# Shaping a minibinder against pancreas/duodenum homeobox protein 1

Our target is a bacterial sequence annotated as pancreas/duodenum homeobox protein 1, possibly a single domain of it. The site is mostly helical, with adjoining loops, and mixes hydrophobic, polar and charged side chains.

Target sequence: MKSDQFSDIFSPKAMDELLPPGLADRFFDALYGDAREGAWDVTMRYAGSGEGRLLFEFQLHQRPGKCLACNLTYGLPDVFSRHPVINVKGLVKKIDEMLAGRANCGQWQVGRTRELSRELHVIPLAIAING

Starting minibinder, 64 residues: GERMLSREEFERRMERMPPRARELLERLFRLYLEKGYSEEEARENLRGIYRYFRDHVIERLERQ

Here is the predicted structure of the unmutated complex.
Amino acid sequence: MKSDQFSDIFSPKAMDELLPPGLADRFFDALYGDAREGAWDVTMRYAGSGEGRLLFEFQLHQRPGKCLACNLTYGLPDVFSRHPVINVKGLVKKIDEMLAGRANCGQWQVGRTRELSRELHVIPLAIAING
Amino acid sequence: GERMLSREEFERRMERMPPRARELLERLFRLYLEKGYSEEEARENLRGIYRYFRDHVIERLERQ
């Protein structure tokens, strides 16, 4: 990840505090009634800024013995943007607070799933900023 | 094109769901309300989730 003016704010540690490791279990319990049915764990990472936007990634990490491709991750952006467990609106509000007036968050968009490998799919989150 | 689900259409879709899938979607509906969403907003958001449930979740729940 290339460093930019926001990288110190949105460090990997700060992202883990924002999106804690247990979130996937809560998501799958809500979705299937059993967290063990879930095929992935999720982490959030800052991916840089440009063109008036902050870019983040939801990184879906395949769990041992599971199959990401079999779990239709291409349908997840619509689910993530709406799901109360993921709570993207709340994440964007917290990100705005972390900026502490250096910029202000506006509209956000959850993008299409990108398959980086068999074990890693990424769902991008773009947040418009001004300031 | 997509349109808003009426209350009646939402309830009809819920009735057609397997009981366990319906229970999970009803829990999600209540969670939206707890988070301050209106019933209409909750139904509209669940509309996007219905497709995922239908296409990928219901068959998995039936195997349990």

Every structure here is a computed model, and every binding outcome is a prediction rather than a measurement. Each mutant is made from, and compared with, the best design so far, called the reference. Substitutions always belong to the binder. Our first reference is the starting design, which cannot be placed on the target with confidence.

## Tyr32Leu

Would you expect Tyr32Leu to help this binder engage the target?

Prediction: No, engagement seems unaffected. With either an aromatic ring or a smaller aliphatic side chain at this helix 2 position, the binder's placement is uncertain, leaving no contacts to interpret. Tyrosine stays.

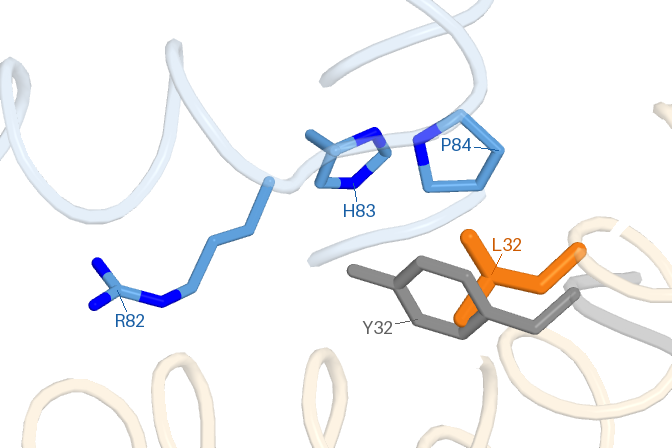
Binder Tyr32Leu, old side chain gray and new orange, with target Arg82, His83 and Pro84 in blue. Throughout, dashed lines are the polar contacts of just the one model drawn; a bond that most other predictions lack is treated as absent in the text.

## Leu31Met

How does Leu31Met compare with the reference in affinity?

Prediction: It outperforms the reference. The binder now has a credible placement, with Met31 of helix 2 against target Pro84 and Val85. Methionine's longer, flexible chain probably suits this hydrophobic loop. The mutant becomes our reference.

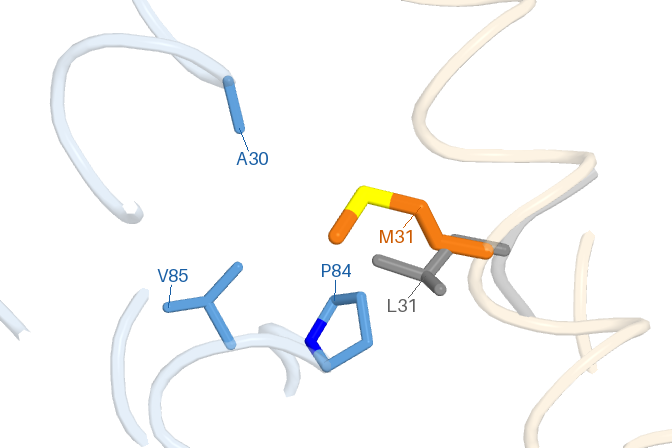
Leu31Met with target Ala30, Pro84 and Val85.

## Tyr32Leu, alongside Met31

If you tried Tyr32Leu now, what would you anticipate for binding?

Prediction: Essentially no change. Binder Tyr32 lies against target Arg82 and Pro84 and hydrogen-bonds to the Arg82 backbone. Leucine keeps only the Pro84 contact, and binder Arg20 loses its hydrogen bond to the backbone of target Tyr32. Those bonds appear dispensable here. The reference stands.

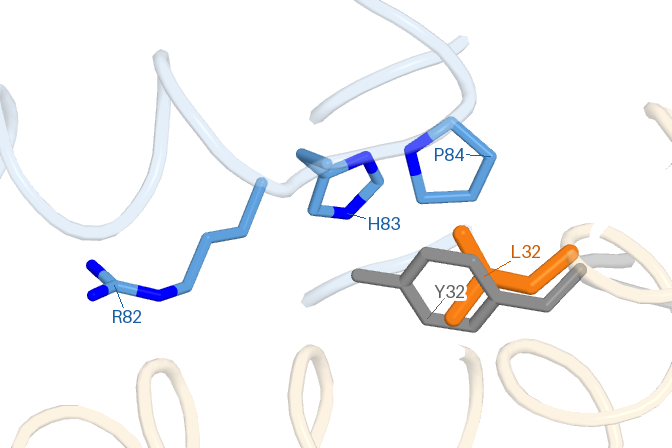
Tyr32Leu with target Arg82, His83 and Pro84.

## Ile58Val

Should Ile58Val help the binder engage?

Prediction: Yes, it should help greatly. Neither side chain at this helix 3 position touches the target consistently. Elsewhere, however, binder Tyr52 now meets target Leu72, while binder His56 hydrogen-bonds to target Tyr32 and contacts Asn71. Losing one carbon may let the helix settle better. We keep Val58.

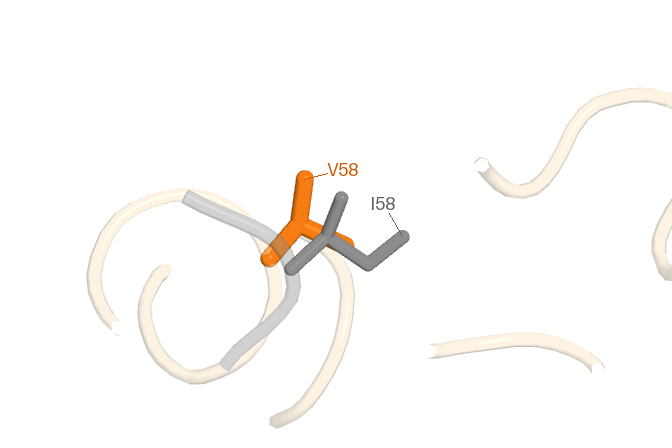
Ile58Val, with no target residue near enough to draw.

## Lys35Tyr + Gly48Ile + Ile49Val + His56Arg

Where does Lys35Tyr + Gly48Ile + Ile49Val + His56Arg stand in affinity?

Prediction: It falls far short of the reference. Beforehand, Lys35 touches target Pro84, Gly48 grazes target Asp78 and Arg82, Ile49 rests on target Arg82 and His83, and His56 bonds to target Tyr32. Afterward, the binder has no reliable placement. Crowding at position 48 or losing histidine could matter, but we cannot separate the substitutions.

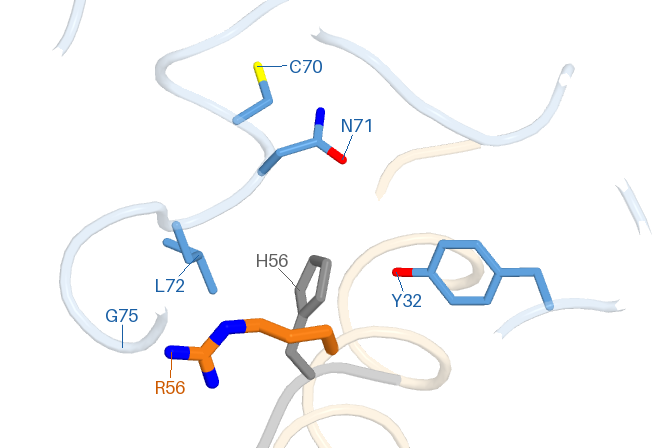
His56Arg with target Tyr32, Asn71 and Leu72.

## Arg20Tyr + Gln64Val

What would you anticipate for binding with Arg20Tyr + Gln64Val?

Prediction: A steep decline. Arg20, in helix 2, only brushes target Tyr32, and the terminal Gln64 lies against target Glu37. With both made more hydrophobic, the complex becomes uncertain. Such modest contacts do not readily explain so large a loss.

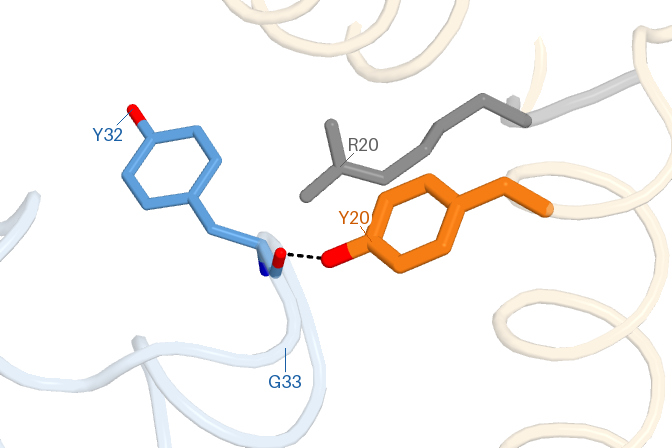
Arg20Tyr with target Tyr32 and Gly33.

## Lys35Val + Gly48Val + Ile49Gly + Arg60Leu

Would you expect Lys35Val + Gly48Val + Ile49Gly + Arg60Leu to aid engagement?

Prediction: No, it should hinder engagement severely. Arg60, in helix 3, lies against target Tyr32, forms a salt bridge with target Glu37, and hydrogen-bonds to that residue's backbone and to target Asn71. Leucine cannot supply those polar links, and Gly49 has no side chain to offer target Arg82 and His83. No dependable placement remains, though no single substitution can be blamed.

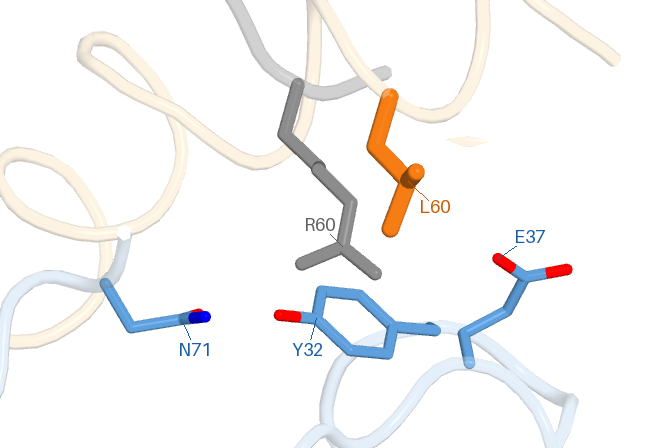
Arg60Leu with target Tyr32, Glu37 and Asn71.

## Arg60Trp

How does Arg60Trp alone compare in affinity?

Prediction: It falls far below the reference, and the binder's position becomes unclear. Tryptophan lacks the charge that pairs with target Glu37, and its rigid rings may fit poorly near target Tyr32 and Asn71.

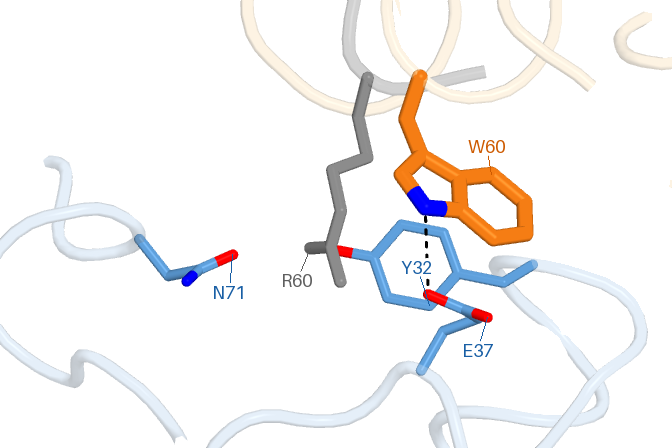
Arg60Trp with target Tyr32, Glu37 and Asn71.

## Ile49Thr

If you tried Ile49Thr, what would happen to binding?

Prediction: A large decline. Isoleucine in helix 3 nestles against target Arg82 and His83, whereas the smaller, polar threonine only skims Val79 and His83. A new salt bridge between binder Arg51 and target Asp78 apparently cannot repay the lost packing.

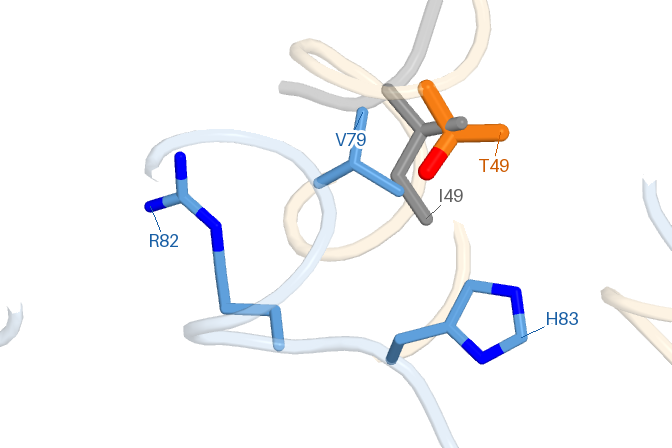
Ile49Thr with target Val79, Arg82 and His83.

## Asn45Trp

Would Asn45Trp help the binder engage?

Prediction: No, it should hinder engagement. Asn45, in helix 3, touches target Arg82. Tryptophan keeps that contact and also reaches target Trp108, so the contacts alone do not explain the decline. Its bulk may be awkward here.

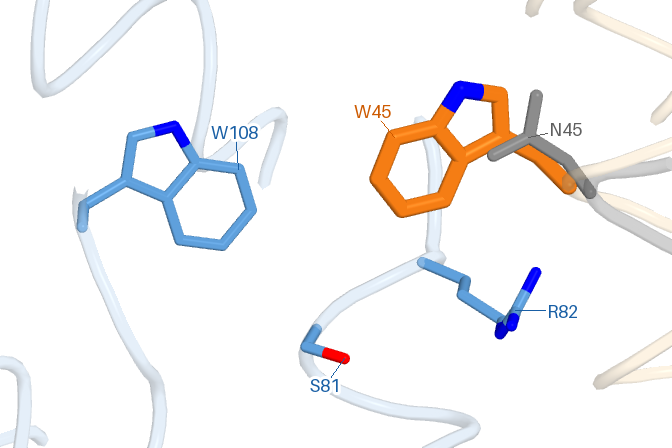
Asn45Trp with target Ser81, Arg82 and Trp108.

## Met31Leu + Gly48Met + Arg60Lys + Gln64Asp

How does the affinity of Met31Leu + Gly48Met + Arg60Lys + Gln64Asp compare?

Prediction: It trails the reference badly, with no trustworthy placement. Leu31 undoes an earlier gain, and Met48 adds bulk near target Asp78 and Arg82. Lys60 keeps the charge but lacks arginine's branched hydrogen-bonding group, while Asp64 may repel target Glu37. Any of these could contribute.

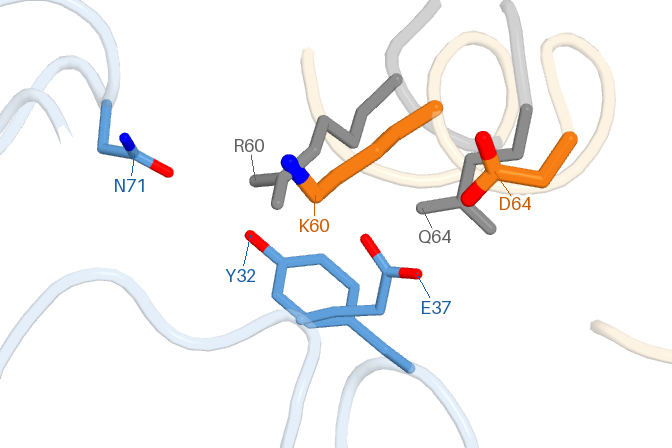
Arg60Lys + Gln64Asp with target Tyr32, Glu37 and Asn71.

## Tyr32Ile

What binding outcome would you anticipate from Tyr32Ile?

Prediction: A decline. Isoleucine keeps target Pro84 and gives up Arg82, but leucine does the same without penalty in an earlier reference. The difference may lie in isoleucine's branching near the backbone, which suits helices less well, or in binder Arg51 now approaching the similarly charged target Arg82.

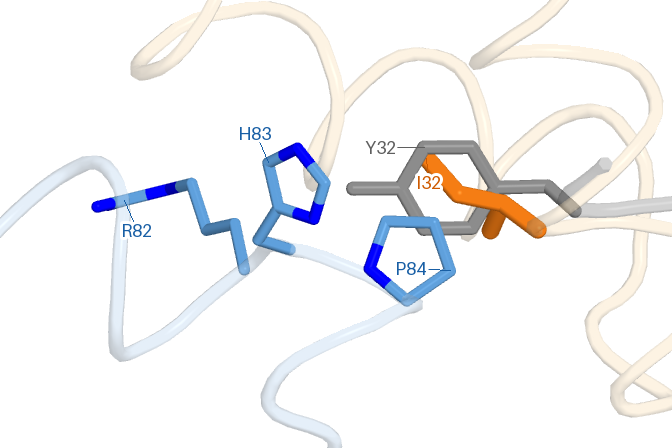
Tyr32Ile with target Arg82, His83 and Pro84.

## Leu61Arg

Do you expect Leu61Arg to help engagement?

Prediction: No, it should hinder it greatly. Leu61, late in helix 3, rests against target Tyr32. With arginine, no convincing complex emerges, suggesting that this spot beside the ring prefers a hydrophobic partner.

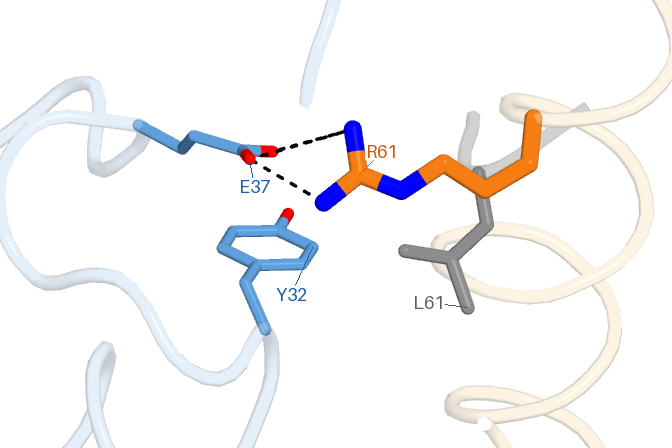
Leu61Arg with target Tyr32 and Glu37.

## His56Leu

How does His56Leu measure up in affinity?

Prediction: It falls far short of the reference. Leucine touches target Tyr32 and Leu72 but loses histidine's hydrogen bond to that tyrosine and its contact with target Asn71. Binder Leu28 also parts from target His83. Hydrophobic contact alone seems a poor substitute for this polar ring in helix 3.

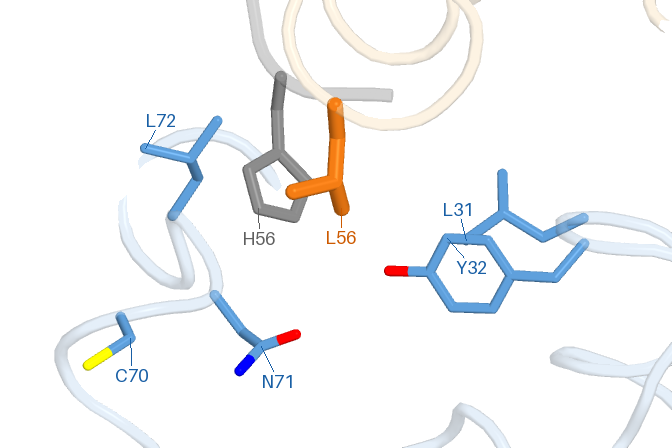
His56Leu with target Tyr32, Asn71 and Leu72.

## Met31Leu

If you tried Met31Leu by itself, what would binding do?

Prediction: It declines. Leucine still reaches target Pro84 but not Val85, and binder His56 loses its hydrogen bond to target Tyr32. The choice at position 31 seems to influence how helix 3 sits as well.

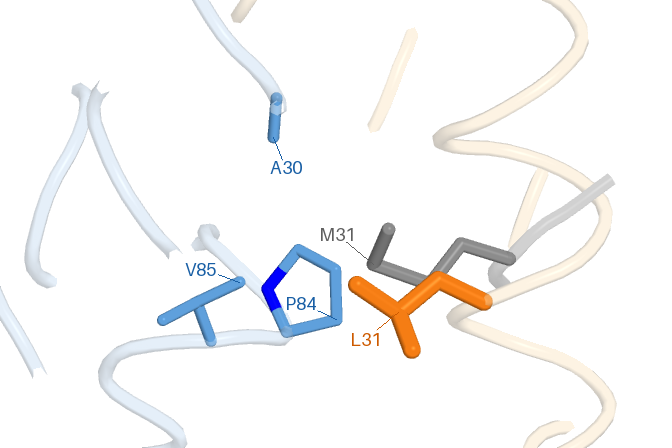
Met31Leu with target Ala30, Pro84 and Val85.

## Arg60Ala

Would you expect Arg60Ala to help the binder engage?

Prediction: No, it should hinder engagement. Alanine still touches target Tyr32 but forfeits the polar links to Glu37 and Asn71. The loss is milder than with tryptophan, suggesting that removing arginine has one cost and adding rigid bulk another.

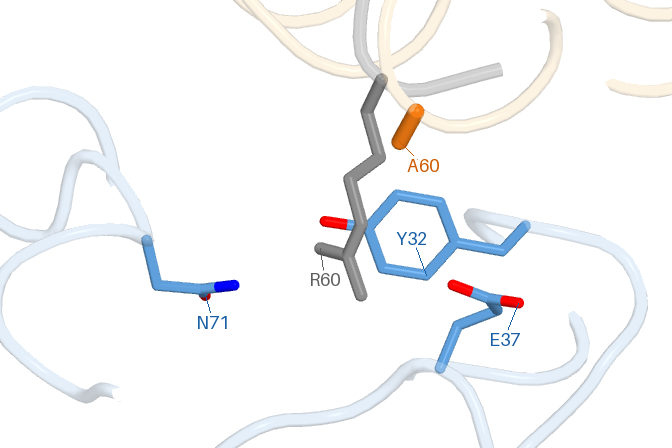
Arg60Ala with target Tyr32, Glu37 and Asn71.

## Leu28Thr + Phe53Tyr

How does Leu28Thr + Phe53Tyr compare in affinity?

Prediction: It outperforms the reference. In helix 2, Thr28 preserves leucine's contacts with target His83 and Pro84. In helix 3, Tyr53 keeps the ring against target Leu31 and adds hydrogen bonds to the backbone of target Ala30 and Leu31. The tyrosine hydroxyl is a plausible cause, but neither substitution is tested alone. Both enter the reference.

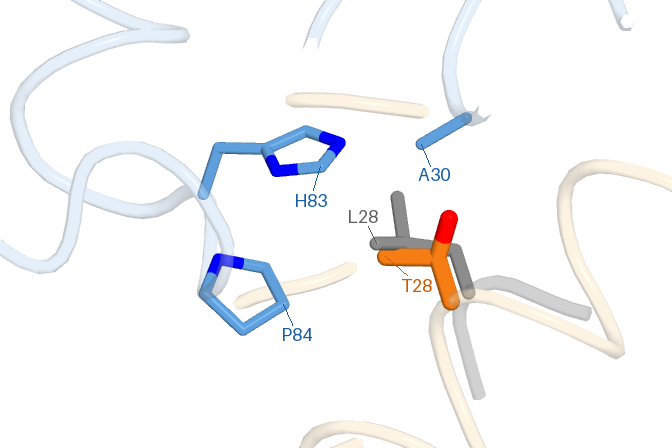
Leu28Thr with target Ala30, His83 and Pro84.

## Glu15Ala

What would you anticipate for binding with Glu15Ala?

Prediction: Essentially no change. Neither residue at this helix 1 position makes lasting contact with the target, so the charge probably matters little to the interface. Glutamate stays.

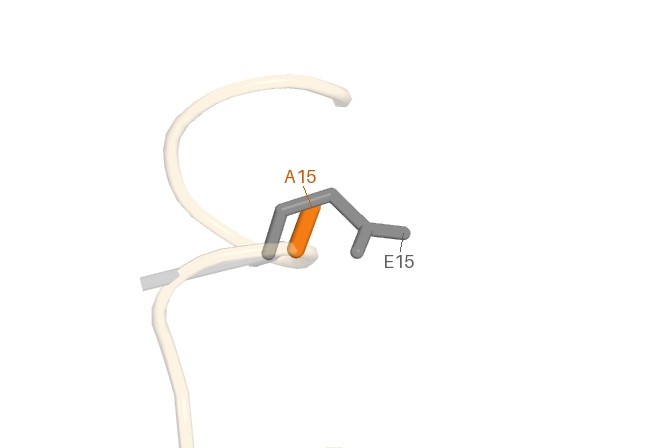
Glu15Ala, with no target residue near enough to draw.

## Tyr32Leu + Lys35Val + Tyr50Met + Asp55Glu

Would you expect Tyr32Leu + Lys35Val + Tyr50Met + Asp55Glu to help engagement?

Prediction: Yes, it should help. Leu32 keeps target Pro84 but releases Arg82, and Val35 touches target Pro84 more lightly than lysine does. Positions 50 and 55, in helix 3, have no persistent target contact before or after. Elsewhere, binder Tyr37 gains target Lys89, Met31 loses target Val85, and Tyr52 loses a hydrogen bond to the backbone of target Leu72. These shifts do not clearly explain the gain, and no substitution can claim it alone. We keep all four.

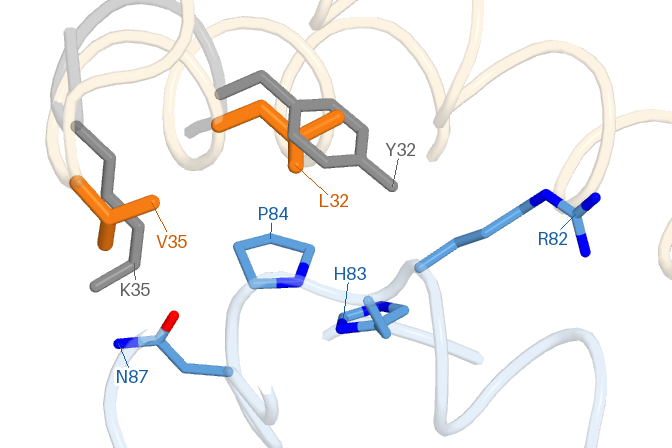
Tyr32Leu + Lys35Val with target Arg82, His83, Pro84 and Asn87.

## What does this target want from a binder?

That last mutant is the best design overall, predicted to bind far better than the start. It carries Leu28Thr + Leu31Met + Tyr32Leu + Lys35Val + Tyr50Met + Phe53Tyr + Asp55Glu + Ile58Val.

Final sequence: GERMLSREEFERRMERMPPRARELLERTFRMLLEVGYSEEEARENLRGIMRYYREHVVERLERQ

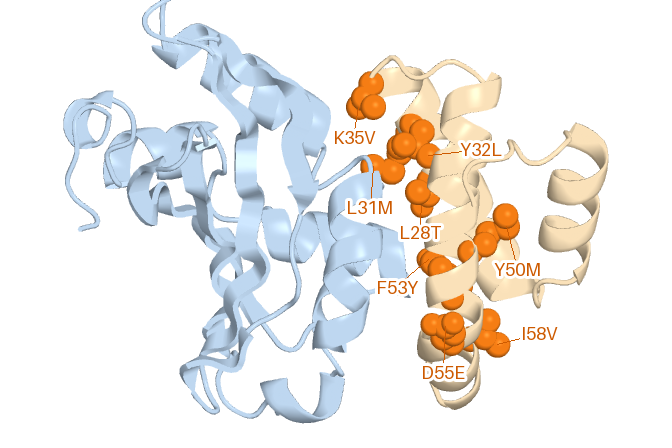
The final complex, target pale blue and binder pale orange, with side chains that differ from the start as orange spheres.

The predictions favor an interface carried mainly by helix 3. They favor hydrophobic Ile49 against target Arg82 and His83, and hydrophobic Leu61 against target Tyr32. Arginine suits position 60, where it pairs with target Glu37 and, in the final model, hydrogen-bonds to target Tyr32. Histidine is preferred to leucine at 56, although in the final model it touches only target Leu72, so its earlier hydrogen bond may not be the whole reason. Aromatic Tyr52 covers target Leu31, Gly75, Leu76 and Val79, Tyr53 offers a hydroxyl to the target backbone, and Val57 meets target Leu31 and Tyr32, though none of these three is tested alone.

On helix 2, the models favor methionine at 31 beside target Pro84, accompanied by Thr28 and Leu32, while Leu24 meets target Tyr32 and Gly33. Away from direct contact, they strongly prefer valine to isoleucine at 58.

They argue against threonine at 49, arginine at 61, isoleucine at 32, tryptophan at 45, and giving up Arg60. Larger residues at 48 appear only in poorly ranked combinations, so glycine is the cautious choice there.